# Side-chain changes in an antibody Fv modelled against a DUF6915 family protein

The target is a bacterial protein of the DUF6915 family, possibly a single domain of it.

Target sequence: MHTFKHAVSSAKRFGGNPQDYQEIHNWFDASKEFFADFRHRALRHHSQGIFEAERIFGITIINSEGKDVPVRYIGEQHVREDCGGFIPTVSDWLRHIRREHWMSKGYEL

The binder is an antibody Fv of 223 residues, with its heavy chain (HC) and light chain (LC) each numbered sequentially.

Starting design: VH: QVQLQQSGAELVRPGTSVKISCKASGYDFTRYYLGWVKQRPGHGLEWIGDIKPYNGFTNYNEKFKGKATLTADTSSSTAYMQLSSLTSEDSAVYFCATAGSKSGYWGQGTTLTVSS VL: DIQMTQSSSSFSVSLGDRTTITCKASEDAYDYVAWFQQKPGNAPRLLISGASTLQTGVPSRFSGSGSGKDYTLSITSLQTEDVATYYCQQSVILPYTFGGGTKLEIK

Here is the predicted structure of the unmutated complex.
């Protein structure tokens, strides 16, 4: 889903205007710079990505209506909209990663 | 009740700057965007930009970047718009207005006349 | 930028009649459209927000409707105090923009 459509969806859910939410949604999709397809979502479309959004933007934002909006709710909305209603974990994204010998250095035993 | 009180009319010379104030009362000044609007005969209403007083973040209409500078002083609940390098095209009535759920409150307007 | 177009700059209406004022957005405004009334010498007054939400203290003869790119303000049973200029505004995409205004006069 285009980031503007996510921002409109946030504004309808939480109040204010789409521009209140645009930067957060842009952040979730900024990983498109590394991948031209859906695989870019493995970088930020998960529960840890939502926590990272809180670290970057704060626990809440104040929208143009003066309401406190939890950044976690905005992140969950973005991820659910792009991931068929689910919020994957990082482990869900990594489940089918092919193991290479260089990946496990330091985890011997 | 919510009130936005603007500074008085200004008569200024071209090439100077002016600073218009908008003092807010009756609500939490820090929580709502405060917008600025220009009105000239024949040009209707133009949105200049807005400011969120809580963090000082601003949005500008590109047409007014370099012309207008928006600031806010949370301790006095007062927003400011500075207009620079004034020309006759800047002669207008300028309004401040609340945004969001408070978007129905407007200042009384400040008439700026830039005379040659 | 989204351009807001009010097709009529002015028109005359009889007291007690119904009238509509239209506003066309160049792009989908997603119902983030407001309507303002302005009388000479005064600040604009918010009548309708969110395309259809009547503001507190605004007479019920005012209503807003529309979706997508096409929005309307309706006034039923026109009164003399309704003589004013009416503006639409979009607040979906920066810069926020107003329509050119529609001046309403009584015949």
């Amino acid at each position: 889903m285009h980031t503007f459509k996510h921002a409109v969806s946030s504004a309808k859910r939480f109040g204010g205007n789409p521009q209140d939410y645009q930067e957060i949604h842009n952040w979730f999709d900024a990983s498109k710079e590394f991948f031209a397809d859906f695989r870019h979502r493995a970088l930020r479309h998960h529960s840890q990505g939502i926590f990272e959004a809180e670290r970057i933007f704060g626990i809440t934002i104040i929208n143009s209506e003066g309401k406190d909006v939890p950044v976690r709710y905005i992140g969950e909305q973005h991820v659910r909209e792009d991931c068929g209603g689910f919020i994957p974990t990082v482990s869900d994204w990594l489940r089918h990663i092919r193991r290479e010998h260089w990946m496990s250095k330091g985890y011997e035993l | 009740q919510v009130q936005l009180q603007q500074s008085g009319a200004e008569l200024v010379r071209p090439g100077t700057s002016v600073k218009i104030s908008c003092k807010a009362s009756g609500y939490d000044f820090t929580r709502y965007y405060l917008g600025w609007v220009k009105q000239r005969p024949g040009h209707g209403l133009e949105w200049i930009g807005d400011i969120k007083p809580y963090n000082g973040f601003t949005n500008y209409n590109e047409k007014f970047k370099g012309k207008a500078t928006l600031t806010a002083d949370t301790s006095s609940s007062t927003a400011y718009m500075q207009l620079s390098s004034l020309t006759s095209e800047d002669s207008a009535v300028y309004f401040c207005a609340t945004a969001g759920s408070k978007s129905g409150y407007w200042g009384q307007g400040t008439t700026l006349t830039v005379s040659s | 930028d989204i351009q807001m177009t009010q097709s009529s700059s002015s028109f005359s209406v009889s007291l007690g009649d119904r009238t509509t004022i239209t506003c066309k957005a160049s792009e989908d405004a997603y119902d983030y459209v407001a309507w303002f009334q302005q009388k000479p010498g005064n600040a604009p007054r918010l009548l309708i927000s969110g395309a259809s939400t009547l503001q507190t203290g605004v007479p019920s003869r005012f209503s807003g409707s529309g979706s997508g790119k096409d929005y309307t303000l309706s006034i039923t049973s026109l009164q003399t105090e309704d003589v004013a200029t009416y503006y639409c505004q979009q607040s979906v995409i920066l810069p926020y923009t107003f329509g050119g205004g529609t001046k309403l006069e009584i015949k």

The site has two parts. The LC faces a largely helical patch that includes target Phe4, Val8, Ala11, Lys12 and Asn17 to Gln19. The HC faces the strands and connecting loop from target Ile62 to Asp68.

All structures and outcomes here are computed, and none comes from an assay. Each round modifies the best design so far, called the template, and is compared with it. Binder residues carry an HC or LC prefix.

## Round 1: HC serine 101 to tyrosine

With this change, the template is predicted to remain by far the better binder. HC Ser101, in CDR-H3, only grazes target Glu65, and the variant has no reliable pose. A bulky ring may not fit here.

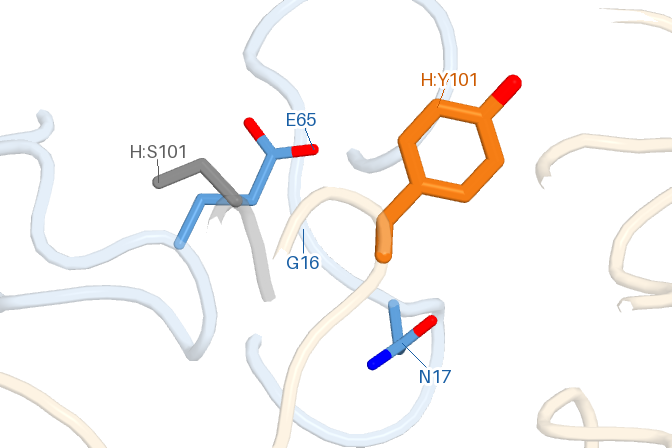
HC serine 101 to tyrosine, overlaid on the template's pose near target Gly16, Asn17 and Glu65, with the old side chain gray, the new one orange and target residues blue. Dashes in these pictures mark polar contacts in a single prediction; the description keeps to bonds found in a majority of the models.

## Round 2: HC tyrosine 32 to phenylalanine

Predicted affinity roughly matches that of the template, which stays. Both rings at this CDR-H1 position rest against target Glu65 and Gly66, so the hydroxyl appears dispensable.

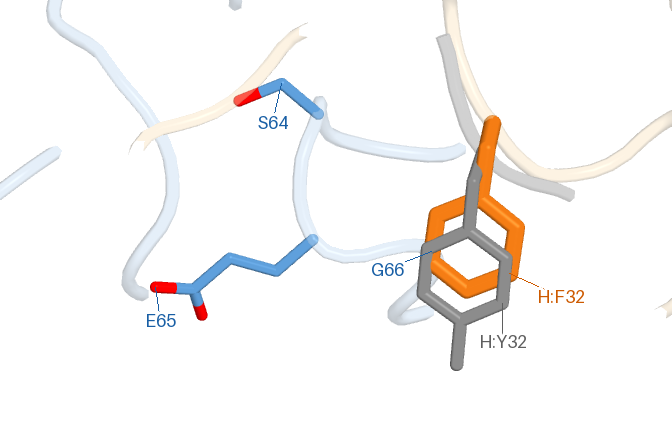
HC tyrosine 32 to phenylalanine beside target Ser64, Glu65 and Gly66.

## Round 3: HC glycine 100 to leucine and LC serine 91 to asparagine

Predicted affinity is compromised, and the pair is dropped. In the template, HC Gly100 brushes target Ser64, and LC Ser91 in CDR-L3 hydrogen-bonds to target Asn17. The variant cannot be placed with confidence. Both side chains grow, and either could crowd the interface.

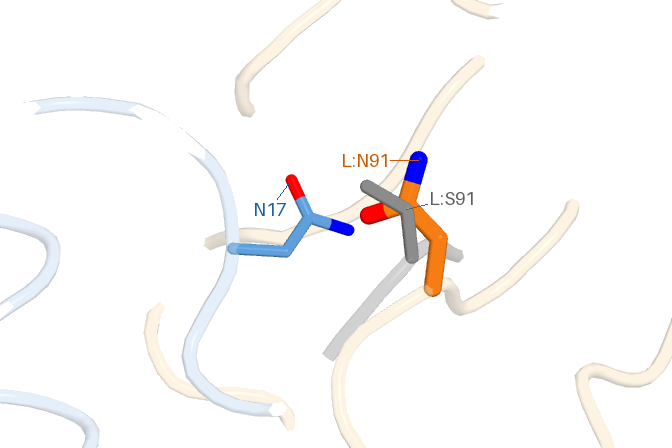
LC serine 91 to asparagine beside target Asn17.

## Round 4: HC tyrosine 54 to phenylalanine and LC tyrosine 32 to leucine

The template is expected to outperform this variant and is retained. HC Tyr54 in CDR-H2 lies against target Ile62, whereas HC Phe54 makes no lasting contact. LC Tyr32 in CDR-L1 covers target Ala11 and Pro18 and hydrogen-bonds to the Lys12 backbone, but leucine keeps only Pro18.

The backbone hydrogen bond from LC Val92 to target Gln19 also disappears. New contacts with target Asn17, Gln19 and Glu65 apparently do not compensate, and the two changes cannot be judged separately.

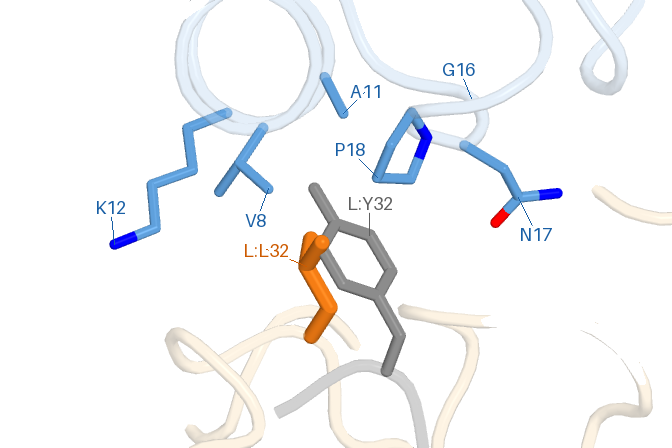
LC tyrosine 32 to leucine among target Val8, Ala11, Lys12, Gly16, Asn17 and Pro18.

## Round 5: HC tyrosine 54 to valine

Modelled affinity decreases relative to the template, which is kept. No dependable pose emerges. Valine is hydrophobic but short, and probably cannot replace tyrosine against target Ile62.

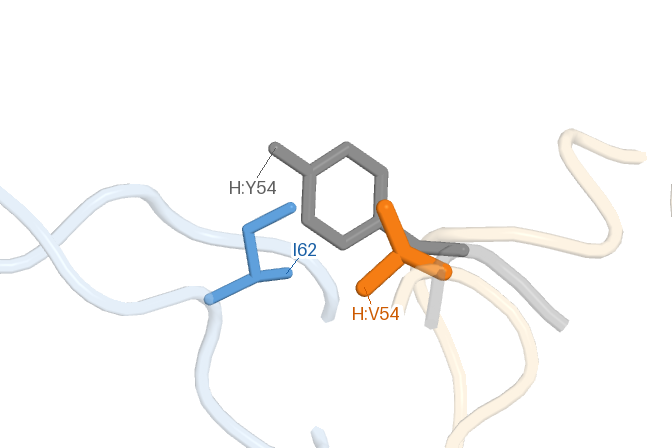
HC tyrosine 54 to valine beside target Ile62.

## Round 6: LC valine 92 to tryptophan

Predicted affinity is severely compromised, and the change is discarded. LC Val92 sits against target Phe4 while its backbone bonds to Gln19. The variant's pose is uncertain, but the indole may be too large for this spot.

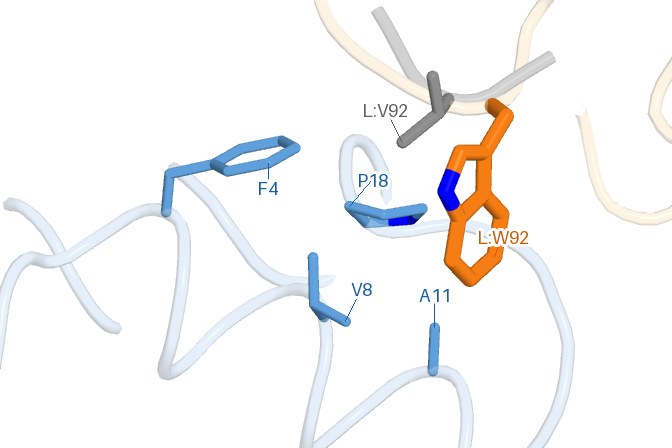
LC valine 92 to tryptophan near target Phe4, Val8, Ala11 and Pro18.

## Round 7: LC serine 91 to tyrosine

If this change is made, the template is predicted to be the better binder, so it stays. The hydrogen bond to target Asn17 gives way to simple packing, and neighbouring LC Val92 loses both Phe4 and Gln19. The HC gains contacts with target Gln19, Glu23 and Ser64, suggesting that the ring shifts the Fv at the expense of CDR-L3.

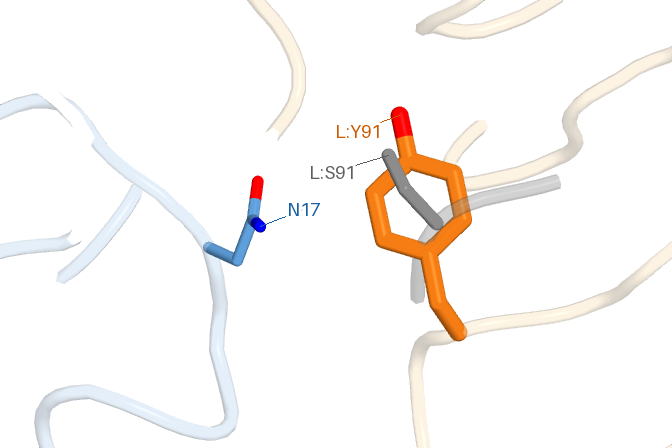
LC serine 91 to tyrosine beside target Asn17.

## Round 8: HC arginine 31 to histidine and LC tyrosine 96 to phenylalanine

Computed affinity falls far below the template's, and neither change is kept. HC Arg31 lies on target Ile62, hydrogen-bonds to the Gly66 backbone and forms a salt bridge with Asp68. LC Tyr96 only skims target Asn17 and Gln19. Histidine, shorter and mostly neutral, is a plausible cause, but the variant lacks a trustworthy pose and neither change is tested alone.

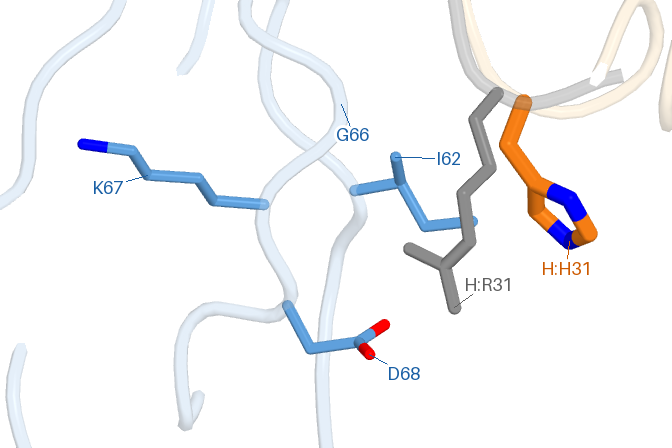
HC arginine 31 to histidine, overlaid on the template's pose near target Ile62, Gly66, Lys67 and Asp68.

## Round 9: HC tyrosine 54 to aspartate and LC tyrosine 30 to phenylalanine

Predicted affinity is heavily compromised, and the template stands. No convincing pose is found. LC Tyr30 in CDR-L1 covers target Phe4 and Val8 and bonds to Lys12 through its own backbone, roles that phenylalanine could in principle fill. A short, charged aspartate beside hydrophobic target Ile62 is the likelier problem, though this remains an inference.

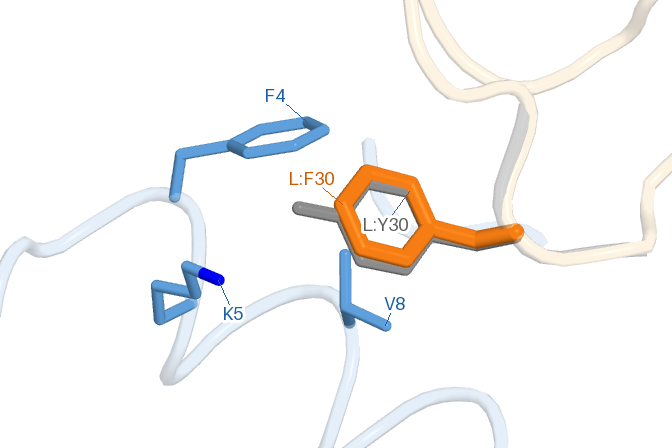
LC tyrosine 30 to phenylalanine, overlaid on the template's pose near target Phe4, Lys5 and Val8.

## Round 10: LC tyrosine 32 to phenylalanine

With this change, the template is predicted to be outperformed, and the variant replaces it. The ring keeps target Ala11 and Pro18 and now packs against Lys12 instead of hydrogen-bonding to its backbone. The largely nonpolar surface may suit a ring without a hydroxyl, while the leucine of round 4 covers less of it. The LC Val92 bond to target Gln19 is lost here too, so it appears not to be essential.

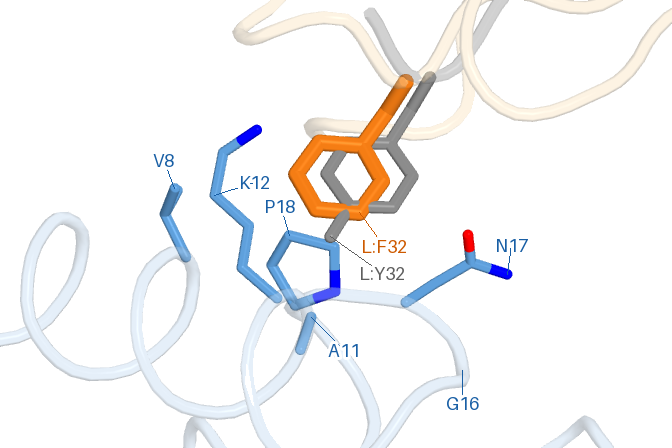
LC tyrosine 32 to phenylalanine among target Val8, Ala11, Lys12, Gly16, Asn17 and Pro18.

## Round 11: LC serine 91 to threonine and LC isoleucine 93 to methionine

Predicted affinity increases, and both changes join LC Phe32 in the new template. LC Thr91 preserves the hydrogen bond to target Asn17, and LC Met93 meets target Phe4 as isoleucine does. An added methyl group or a more flexible side chain might improve the fit, but the unchanged contacts explain neither the gain nor which change provides it.

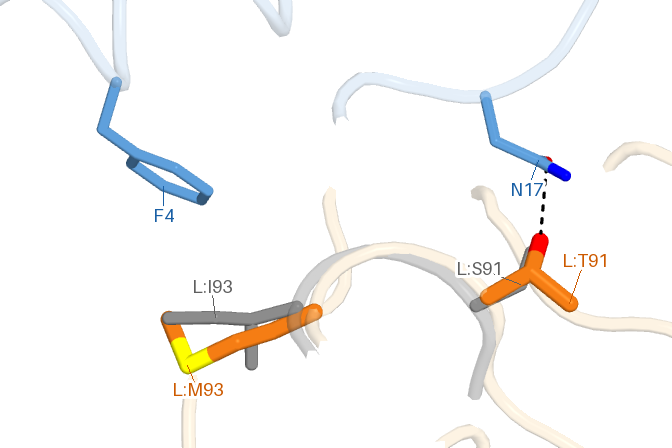
LC serine 91 to threonine and LC isoleucine 93 to methionine with target Phe4 and Asn17.

## Round 12: HC tyrosine 32 to glycine and LC tyrosine 30 to glutamate

Modelled affinity is greatly compromised, and the pair is rejected. The variant has no credible pose. It removes two rings at once, one from target Glu65 and Gly66 and the other from Phe4, Val8 and Lys5, which LC Tyr30 also reaches in this template.

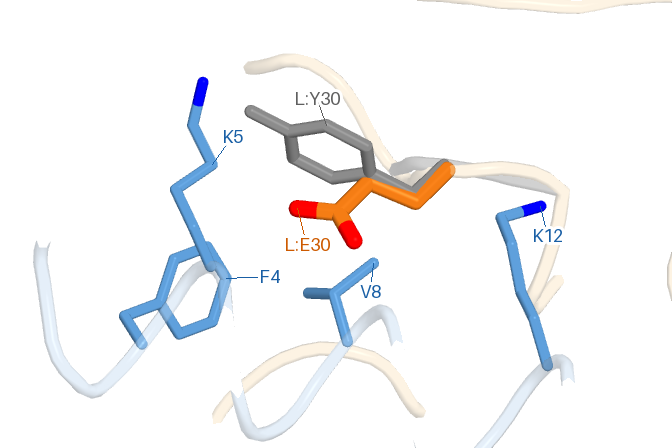
LC tyrosine 30 to glutamate, overlaid on the template's pose near target Phe4, Lys5, Val8 and Lys12.

## Round 13: HC alanine 99 to serine and LC tyrosine 30 to glutamate

The template is expected to remain the better binder and is kept. HC Ser99 turns a faint contact with target Ser64 into a hydrogen bond to its backbone. LC Glu30 forms salt bridges with target Lys5 and Lys12 and keeps Val8, but loses Phe4 and the backbone bond to Lys12. HC Arg31 also stops packing against target Gly66. Exposed salt bridges compete with water and may not repay the lost aromatic packing.

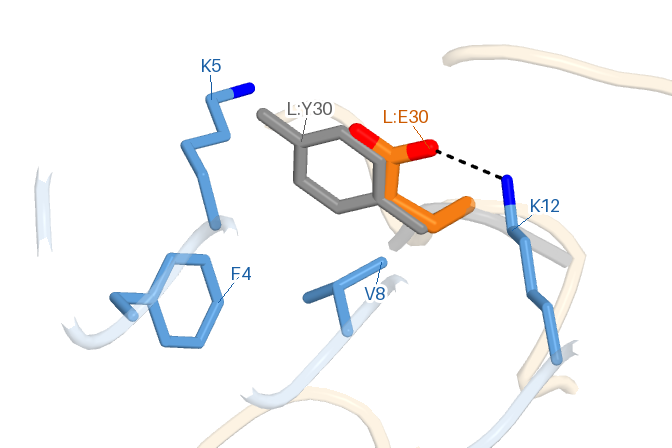
LC tyrosine 30 to glutamate among target Phe4, Lys5, Val8 and Lys12.

## Round 14: LC tyrosine 30 to glutamate and LC serine 52 to threonine

Predicted affinity decreases, leaving the template in place. LC position 52, in CDR-L2, makes no consistent target contact with either side chain. LC Glu30 again trades target Phe4 for the two salt bridges, and HC Arg31 again loses its packing on Gly66, which points toward the glutamate.

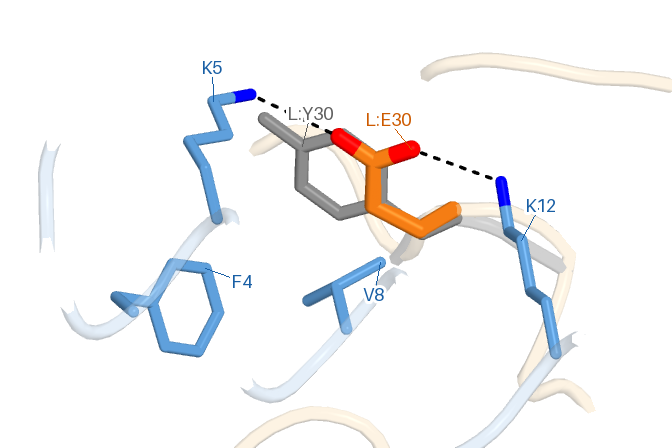
LC tyrosine 30 to glutamate with target Phe4, Lys5, Val8 and Lys12.

## Round 15: HC tyrosine 32 to glycine

Predicted affinity is essentially unaltered, and the template keeps its tyrosine. Packing against target Glu65 and Gly66 gives way to faint contacts from Ile62 to Gly66. The ring seems to contribute little, so the large loss in round 12 probably reflects LC Glu30 or the combination.

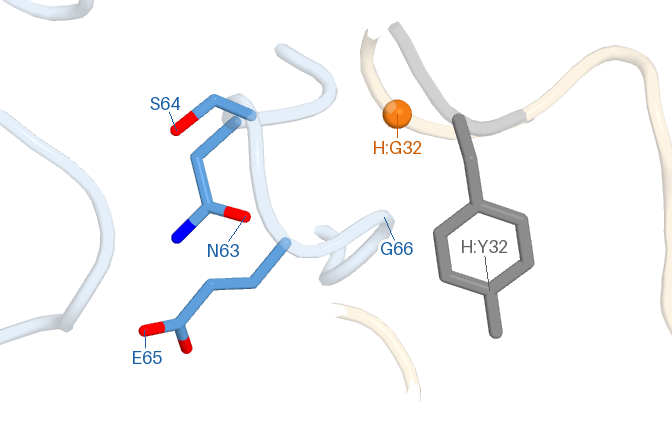
HC tyrosine 32 to glycine beside target Asn63, Ser64, Glu65 and Gly66.

## Round 16: HC serine 103 to asparagine and LC tyrosine 30 to glutamate

The template is predicted to bind better than this variant and is retained. HC position 103 in CDR-H3 has no stable target contact before or after. LC Glu30 forms the same salt bridges, with the same losses at target Phe4 and Gly66, although HC Tyr33 gains packing against target Asp20. The glutamate is never tested alone, but all four variants carrying it fare worse.

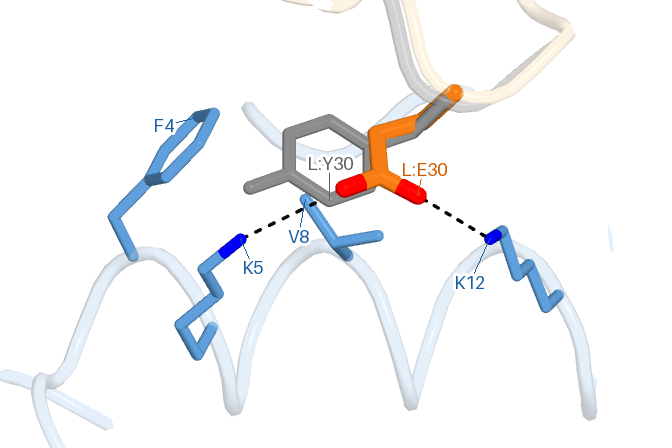
LC tyrosine 30 to glutamate near target Phe4, Lys5, Val8 and Lys12.

## The resulting design

The best design is that of round 11, carrying LC Phe32, Thr91 and Met93 with an unchanged HC. It is predicted to bind far better than the starting design, and its modelled interface is moderately confident.

Final design: VH: QVQLQQSGAELVRPGTSVKISCKASGYDFTRYYLGWVKQRPGHGLEWIGDIKPYNGFTNYNEKFKGKATLTADTSSSTAYMQLSSLTSEDSAVYFCATAGSKSGYWGQGTTLTVSS VL: DIQMTQSSSSFSVSLGDRTTITCKASEDAYDFVAWFQQKPGNAPRLLISGASTLQTGVPSRFSGSGSGKDYTLSITSLQTEDVATYYCQQTVMLPYTFGGGTKLEIK

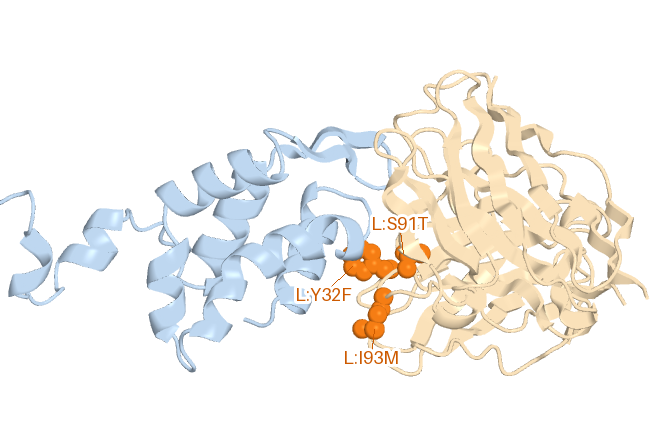
The whole final complex, with the target pale blue, the binder pale orange and side chains that differ from the start shown as orange spheres.

## What the target wants from a binder

On the helical patch, the predictions favor aromatic and hydrophobic coverage. LC Tyr30, Val92 and Met93 gather around target Phe4, LC Phe32 covers Ala11, Lys12 and Pro18, and LC Leu94 rests against Gln19. A small hydroxyl side chain at LC position 91 suits target Asn17, and LC Asp31 pairs with Lys12 without costing a ring.

On the strands, the predictions favor keeping the long, positive HC Arg31 for target Asp68 and HC Tyr54 for Ile62, which it both packs against and hydrogen-bonds to in the final model. HC Tyr33 contacts target Asp20, Asn63 and Ser64 but is untested, while HC position 32 tolerates phenylalanine and even glycine.

The predictions disfavor large rings at HC position 101 and LC positions 91 and 92, and short side chains at HC position 54. They also argue against trading the LC Tyr30 ring for glutamate, even though it gains salt bridges with two target lysines.